# Mutating a nanobody against an isoleucine patch superfamily enzyme

The target was an isoleucine patch superfamily enzyme (carbonic anhydrase/acetyltransferase) from Alphaproteobacteria.

Target sequence: MNEADRRSDEARRRLEFLSVEETATLGERGVLLPDPGSVLVSPHVRLEEDVVLWPNVILQASSESRIAIGRGTNLFPGTRIVSSGGAVTIGTGAEIGEEGGFTIKAGPGDTIAIGNGARLLGSGSLTLSNWVGRGAQILGSIRCQNCTLGDGGTYRESDPDERGGVLKGSGVARGIEVPQGHVIQAFGLFSEAVMRRQSYFHPKG

Starting nanobody, numbered sequentially along the chain: QVQLQESGGGLVQAGGSLRLSCAASGNIDGIDAMGWYRQAPGKEREFVAAIVDETFTFYADSVKGRFTISRDNAKNTVYLQMNSLKPEDTAVYYCASLNQGYWGQGTQVTVSS

Folding the sequences together gives this model.
């Protein structure tokens, strides 16, 4: 073990993460980790078989909190899941963090549940309490708080009205409910936007 | 395989209370999150409440403050205490394993005015 590895493990220990070797040992339980040295996992995190932890994934749970990830779920690079006094649970076969990672943070009293086959991409986030149903999707840089997306089939379901609820676009979704088979698409087109002088937003005085 | 069995449904007057139970049997390892859904005739199945372990809960806005989800891991049973019932709560209530995709057969709750 070289000096850089020793320094990494010291920092990991002080921040209450598994050592590099302990992280690599998750592979003996069927977790797939191409690069254990780039992944941070707290000791209390529960990971089922065939979960894939791509490089630069962070799973951080305090001792009084919960992170549990079901079989076959992929956490793509840059995905960060934090629970400090709350709970995050992800079902089987979910796809989290394509197109730039995804942030999931449960603070004290927060509960975030993500169903089987859900798909979260585009560098968005879930904070506070959220229910992302089976097959539901969040597609874009959307900050979600207290949202409910209904259960349904995944994006592979041939009948789009049978799919889970979908949020698509960019912005803030607070207190939004999207039933099965429905989608909210919210984003702007630059071709339809109003051009303004910069002093409109930054008054000269 | 996991089997979920709901009980405790029935007819109740508006303003009344019911307690639903969901007993889990079979291989329940790895089931961290349980929840309740409901479906009224002609409507989509909707989320009601969820519990992770025995302490972390989340409720649909329509039931918050009136319904309480709880869990007894020693009995492998999840409960839904439903207070201040309204006719709009009339539905078949389903217990579900949120992460594993198992569903119960449902129990009818009917709230009369």
């Amino acid at each position: 073990m070289n000096e850089a590895d020793r320094r990494s493990d010291e920092a990991r220990r002080r921040l209450e993460f598994l050592s590099v070797e302990e992280t690599a040992t998750l592979g003996e339980r069927g977790v797939l980790l191409p690069d254990p040295g780039s992944v941070l996992v707290s000791p209390h995190v529960r990971l089922e078989e065939d979960v894939v932890l791509w490089p630069n994934v962070i799973l951080q749970a305090s001792s009084e909190s919960r992170i549990a990830i079901g079989r076959g779920t992929n956490l793509f690079p840059g995905t960060r899941i934090v629970s400090s006094g709350g709970a995050v649970t992800i079902g089987t076969g979910a796809e989290i963090g394509e197109e730039g990672g995804f942030t999931i943070k449960a603070g004290p009293g927060d509960t975030i549940a993500i169903g089987n086959g859900a798909r979260l991409l585009g560098s968005g986030s879930l904070t506070l309490s959220n229910w992302v149903g089976r097959g539901a999707q969040i597609l874009g840089s959307i900050r979600c708080q207290n949202c409910t997306l209904g259960d349904g089939g995944t994006y592979r379901e041939s009948d789009p009205d049978e799919r889970g609820g979908v949020l698509k676009g960019s912005g803030v979704a607070r207190g939004i409910e999207v039933p099965q088979g429905h989608v909210i698409q919210a984003f702007g087109l630059f071709s339809e936007a109003v051009m303004r002088r910069q002093s409109y937003f930054h008054p000269k005085g | 395989q996991v089997q979920l069995q709901e009980s405790g449904g029935g007819l109740v007057q508006a303003g009344g209370s019911l307690r639903l139970s969901c007993a889990a049997s079979g291989n329940i390892d790895g089931i961290d999150a349980m929840g309740w859904y409901r479906q009224a005739p002609g409507k989509e199945r909707e989320f009601v409440a969820a519990i992770v372990d025995e302490t972390f809960t989340f409720y649909a806005d329509s039931v918050k403050g009136r319904f309480t989800i709880s869990r007894d891991n020693a009995k492998n049973t999840v409960y839904l205490q439903m207070n201040s019932l309204k006719p709009e709560d009339t539905a078949v209530y389903y217990c579900a394993s949120l992460n594993q995709g198992y569903w119960g057969q449902g129990t009818q709750v009917t709230v009369s005015s």

All structures here, and all gains, losses and ties in binding, were computed rather than measured.

## Trial 1: Val52 to Arg, Phe58 to Met

The bottom line on Val52 to Arg with Phe58 to Met was far poorer predicted binding. In CDR2, Val52 had packed on the target's Ala87 and Thr89, and Phe58 on its Thr111, Ser129, Asn130 and Trp131. The variant could not be placed reliably. A long, charged arginine may have fitted badly, or methionine may have been a poor substitute for a flat ring.

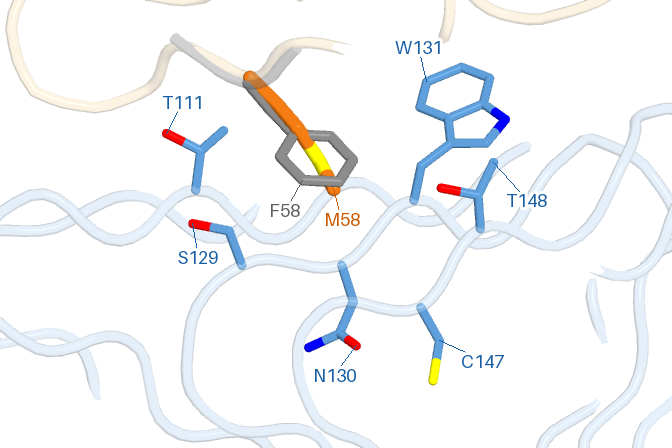
Phe58 to Met overlaid on the earlier pose, with the old side chain gray, the new one orange and target residues, including Thr111 and Trp131, blue. In every panel, a dashed line is a polar contact in that particular model; only those that persist from model to model count as bonds in the text.

## Trial 2: Asp53 to Lys

The Asp53 to Lys variant was predicted to engage the target far less strongly than the running best. Asp53, in CDR2, had formed a salt bridge with the target's Arg66. No dependable pose emerged, plausibly because lysine turned that attraction into repulsion.

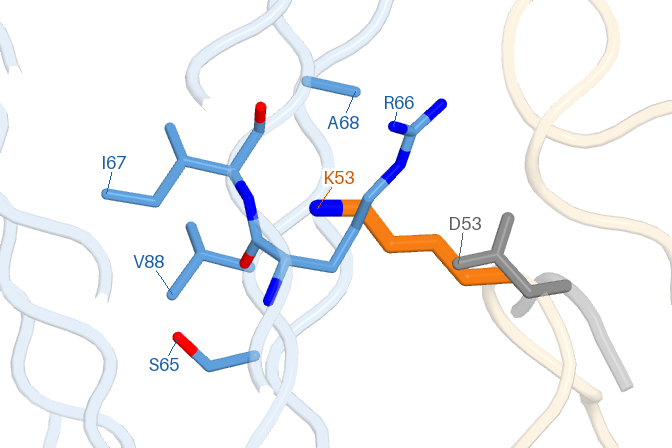
Asp53 to Lys overlaid on the earlier pose, near target Arg66 and Ala68.

## Trial 3: Gly30 to Ala, Phe56 to Tyr

With Gly30 to Ala and Phe56 to Tyr applied, predicted binding was roughly maintained. In CDR1, Ala30 only grazed the target's Arg46, much as glycine had. In CDR2, Tyr56 lay against target Ser65 and Arg66, whereas Phe56 had rested on Gly86 and Ala87. The binder's Ile31 gained packing on target Arg46 and Ala68, while its Asp32 lost salt bridges to Arg46 and Arg66. Gains and losses apparently balanced.

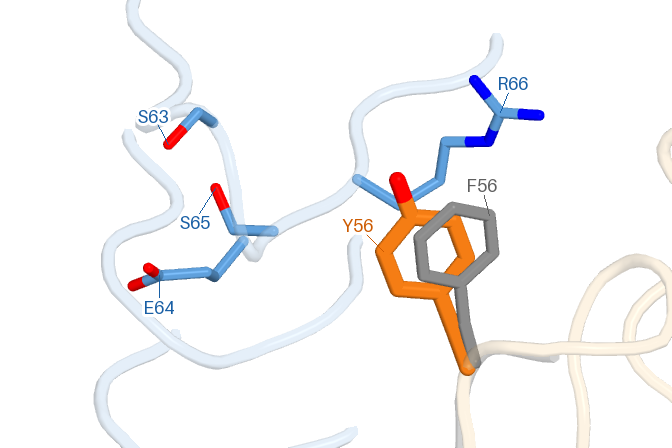
Phe56 to Tyr near target Ser65 and Arg66, with the old binder overlaid on the new pose.

## Trial 4: Gly30 to Glu, Phe56 to Gln

In predicted binding, the Gly30 to Glu, Phe56 to Gln variant fell far short of the running best, and its placement was uncertain. Glutamate brought a negative charge to a position near the target's Glu48 as well as Arg46. Glutamine removed the ring that had covered target Gly86 and Ala87. Either could have been responsible.

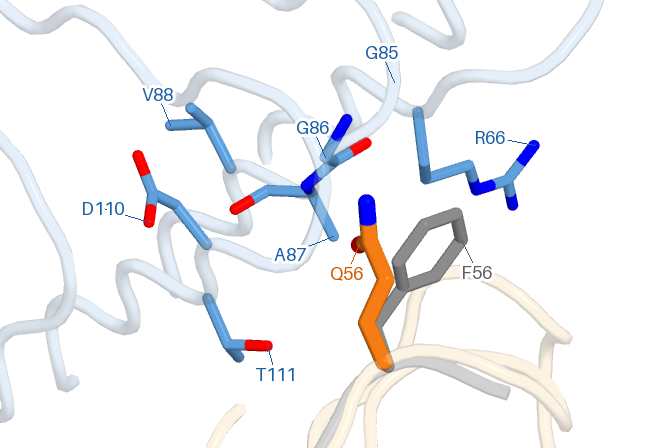
Phe56 to Gln overlaid on the earlier pose, near target Gly86 and Ala87.

## Trial 5: Asp53 to Asn, Thr57 to Val

Changing Asp53 to Asn and Thr57 to Val sharply decreased the binder's predicted affinity and left no credible pose. Asparagine could not preserve the salt bridge to the target's Arg66. Thr57, in CDR2, had a backbone hydrogen bond to target Thr111, which valine could in principle retain. The lost charge was therefore a plausible cause, though it was not tested separately.

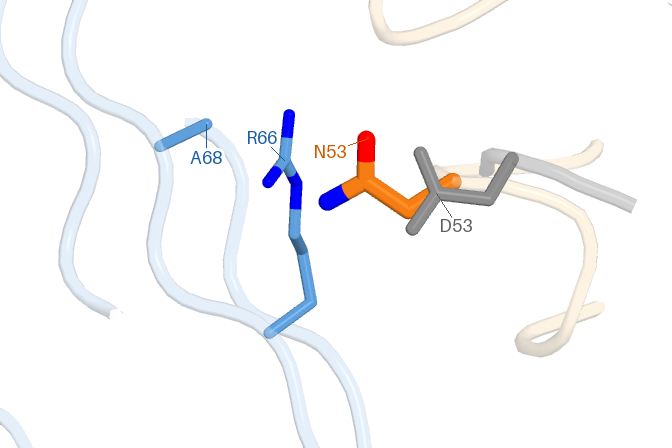
Asp53 to Asn overlaid on the earlier pose, near target Arg66 and Ala68.

## Trial 6: Asn99 to Gln

For Asn99 to Gln, the bottom line was poorer predicted binding. Asn99, in CDR3, had hydrogen-bonded to the target's Thr89, packed on Gly91 and made a backbone hydrogen bond to Asn116. The variant had no trustworthy pose. Glutamine's extra carbon may have pushed the amide beyond its partners.

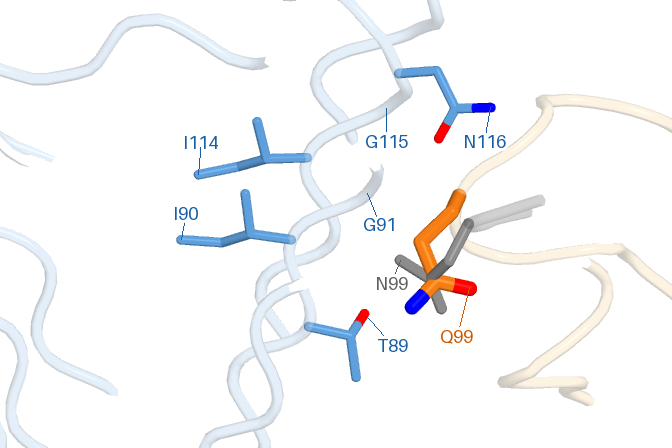
Asn99 to Gln near target Thr89, Gly91 and Asn116.

## Trial 7: Gly30 to Ser

The Gly30 to Ser variant was predicted to engage the target more strongly, and it became the running best. Glycine had only brushed the target's Arg46 and Glu48, whereas serine hydrogen-bonded to Arg46. The pose shifted, and the binder's Ile31 settled on target Arg46 and Ala68. Binder Asp32 lost its salt bridges, and framework Tyr37 lost its hydrogen bond to target Asp151. The same exchange had accompanied the tie in trial 3, suggesting that serine's small polar side chain supplied the advantage.

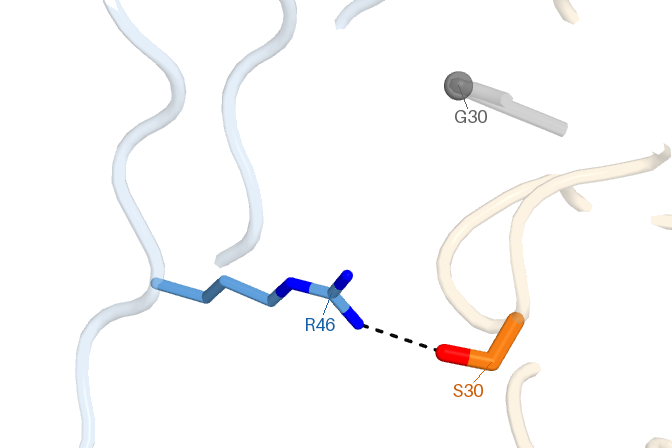
Gly30 to Ser beside target Arg46, with the old binder overlaid on the new pose.

## Trial 8: Ala50 to Ile, Phe58 to Tyr

With Ala50 to Ile and Phe58 to Tyr applied in CDR2, modelled binding stayed about level, and neither was kept. Ala50 had packed on the target's Trp131, but isoleucine only skimmed Thr111 and Ala113. Phe58, by then in slight contact with target Gly109 and Thr111, gave way to a tyrosine resting on Ser129. One contact seemed to replace another.

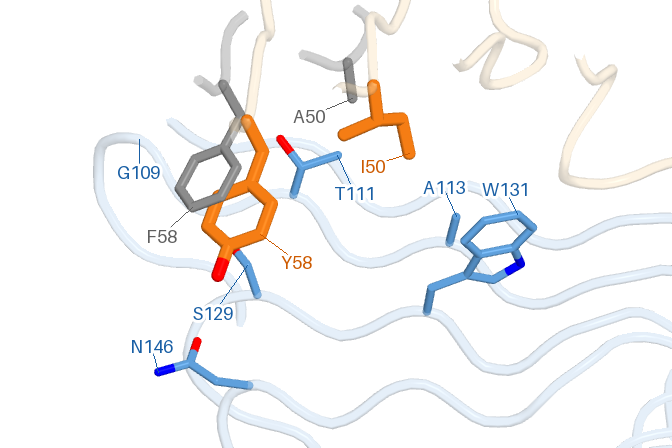
Phe58 to Tyr and Ala50 to Ile near target Thr111, Ser129 and Trp131.

## Trial 9: Gly101 to Pro

The Gly101 to Pro variant's predicted binding trailed the running best by a wide margin, with no reliable pose. Gly101, in CDR3, had made only glancing contact with the target's Arg134 and Asp151, so lost contacts hardly explained this. Proline may have blocked a backbone shape the loop needed.

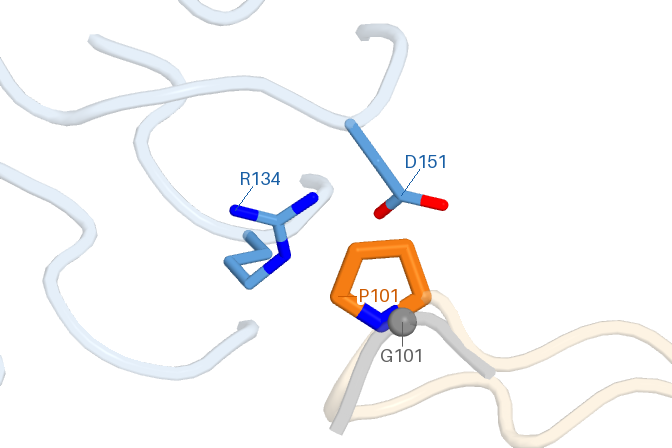
Gly101 to Pro overlaid on the earlier pose, near target Arg134 and Asp151.

## Trial 10: Asp53 to Phe

The Asp53 to Phe change scarcely altered the binder's predicted affinity and was not carried forward. In place of the salt bridge, the ring packed on the target's Arg66, Ala68, Ala87 and Thr89. As the pose shifted, binder Asp32 regained its salt bridge to target Arg46, and binder Ala33 and Tyr37 made new contacts with target Trp131. The binder's Ser30 hydrogen bond and Ile31 packing were lost. A negative charge at position 53 thus appeared dispensable when other contacts compensated.

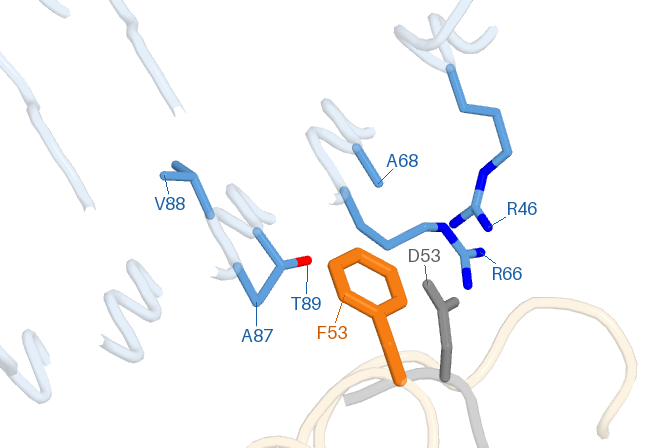
Asp53 to Phe near target Arg66, Ala68, Ala87 and Thr89.

## Trial 11: Leu98 to Arg, Asn99 to Leu

The bottom line on Leu98 to Arg with Asn99 to Leu was improved predicted binding, and this CDR3 pair joined Ser30 in the running best. Arg98 kept leucine's packing on the target's Ala113 and Trp131, adding a hydrogen bond to Thr111 and a backbone hydrogen bond to Trp131. Arginine can do both jobs because its long carbon stem ends in a polar group.

Leu99 gave up asparagine's hydrogen bonds to target Thr89 and Ile114 but kept the backbone pairing with Asn116. It packed across target Thr89, Ile90, Gly91, Ala113 and Gly115, where small residues probably left room for a hydrophobic side chain. Neither mutation could be credited alone.

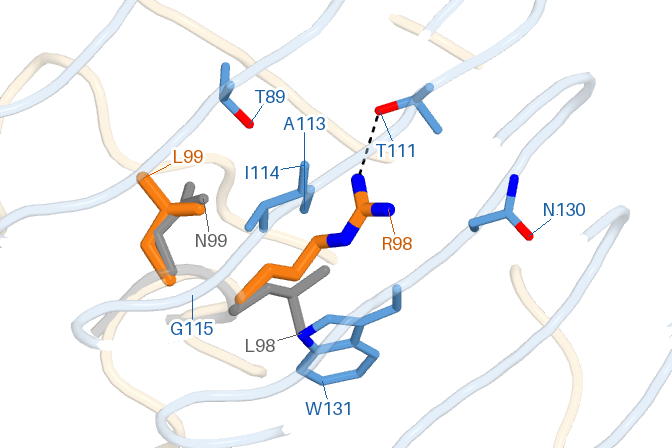
Asn99 to Leu and Leu98 to Arg near target Thr89, Thr111, Ala113 and Trp131.

## Trial 12: Leu99 to Val, Gly101 to Trp

The Leu99 to Val, Gly101 to Trp variant was expected to engage the target much less strongly than the running best, and it lacked a convincing pose. The shorter valine may not have spanned leucine's patch from target Thr89 to Gly115. Alternatively, tryptophan may have been too bulky beside target Arg134 and Asp151.

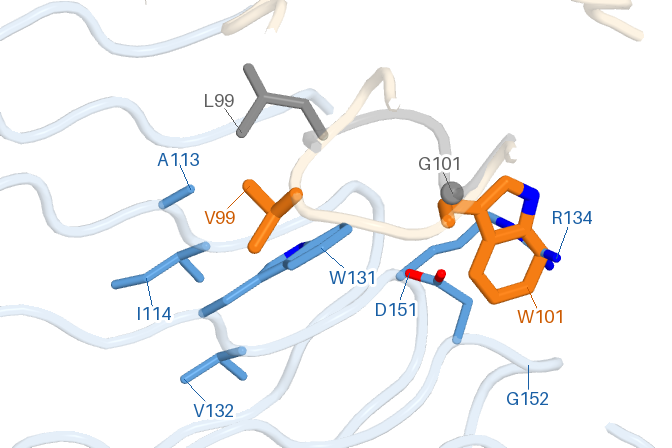
Leu99 to Val and Gly101 to Trp overlaid on the earlier pose, near target Ala113, Arg134 and Asp151.

## Trial 13: Phe56 to Gly

With Phe56 to Gly applied, predicted binding was greatly reduced and the pose became uncertain. In the running best, Phe56 lay on the target's Ser65 and Arg66, and aromatic rings often pack well against arginine. Glycine removed that surface and may also have loosened CDR2.

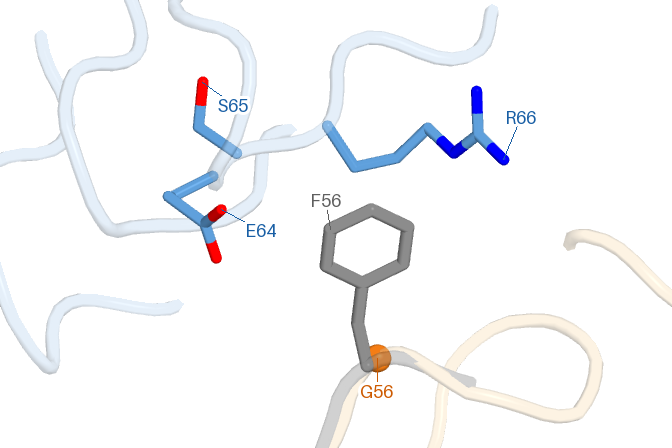
Phe56 to Gly overlaid on the earlier pose, near target Ser65 and Arg66.

## Trial 14: Phe58 to Ser, Arg98 to Pro

The Phe58 to Ser, Arg98 to Pro variant badly underperformed the running best in predicted binding and could not be positioned reliably. Phe58 had by then covered the target's Gly86, Ala87, Gly109, Asp110 and Thr111, too broad a surface for serine. Proline could not reproduce arginine's reach to target Thr111 and may have distorted CDR3. Either loss might have sufficed.

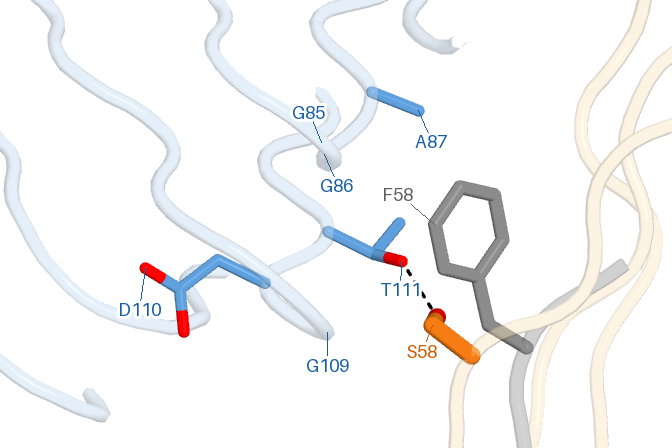
Phe58 to Ser near target Gly86, Ala87 and Thr111.

## Trial 15: Leu99 to Pro, Gly101 to Leu

Changing Leu99 to Pro and Gly101 to Leu steeply lowered the binder's predicted affinity, leaving no well-defined pose. Proline, which lacks an amide hydrogen, may have disturbed the backbone pairing with the target's Asn116 as well as leucine's packing. Leu101 may equally have crowded a spot near target Asp151 that suited glycine.

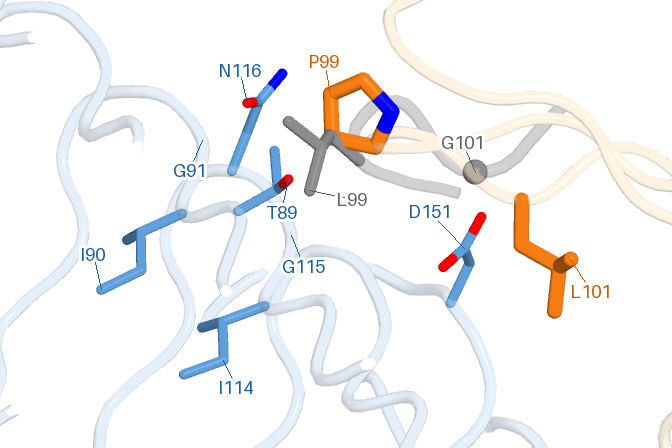
Leu99 to Pro and Gly101 to Leu near target Thr89, Asn116 and Asp151.

## Trial 16: Arg98 to Val

For Arg98 to Val, the bottom line was much poorer predicted binding. The binder adopted a different pose, with valine just grazing the target's Gly91, Thr92 and Asn116, and arginine's contacts with Thr111, Ala113 and Trp131 gone. Leucine had also packed on Ala113 and Trp131, so valine's short reach seemed a likelier cause than lost charge alone.

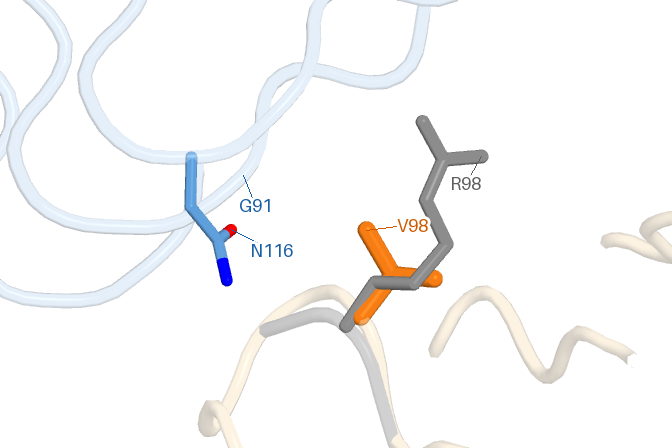
Arg98 to Val near target Gly91 and Asn116, with the old binder overlaid on the new pose.

## The final design and what the target wanted

The overall best came from trial 11 and carried Gly30 to Ser, Leu98 to Arg and Asn99 to Leu. It was predicted to bind far better than the starting nanobody, although its modelled interface was only moderately certain.

Final sequence: QVQLQESGGGLVQAGGSLRLSCAASGNIDSIDAMGWYRQAPGKEREFVAAIVDETFTFYADSVKGRFTISRDNAKNTVYLQMNSLKPEDTAVYYCASRLQGYWGQGTQVTVSS

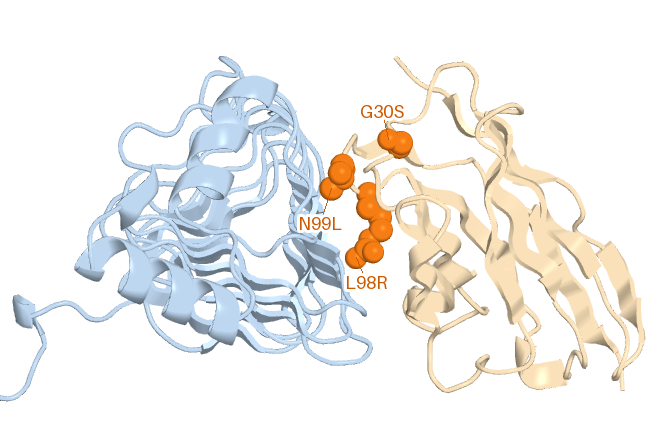
The final complex, with the target pale blue, the binder pale orange and the side chains changed from the start as orange spheres.

In CDR3, the predictions favored a long side chain at position 98, with arginine lying on the target's Ala113 and Trp131 and hydrogen-bonding to Thr111. Alongside it they favored Leu99, covering the patch around target Gly91 and pairing through its backbone with Asn116. Framework Tyr37 and Trp103 also packed on target Trp131.

At the target's Arg46 and Arg66, the predictions favored a small hydrogen-bonding residue at binder position 30 and aspartate at 53, which formed salt bridges to both in the final model. Phenylalanine was a comparable alternative at 53. Aromatic rings were favored at binder positions 56 and 58, where tyrosine was tolerated in paired mutations.

The predictions argued against lysine at binder position 53, glycine at 56, valine at 98 and glutamine at 99. Every variant that introduced proline into CDR3 or replaced Gly101 also fared much worse, although only Gly101 to Pro was tested alone.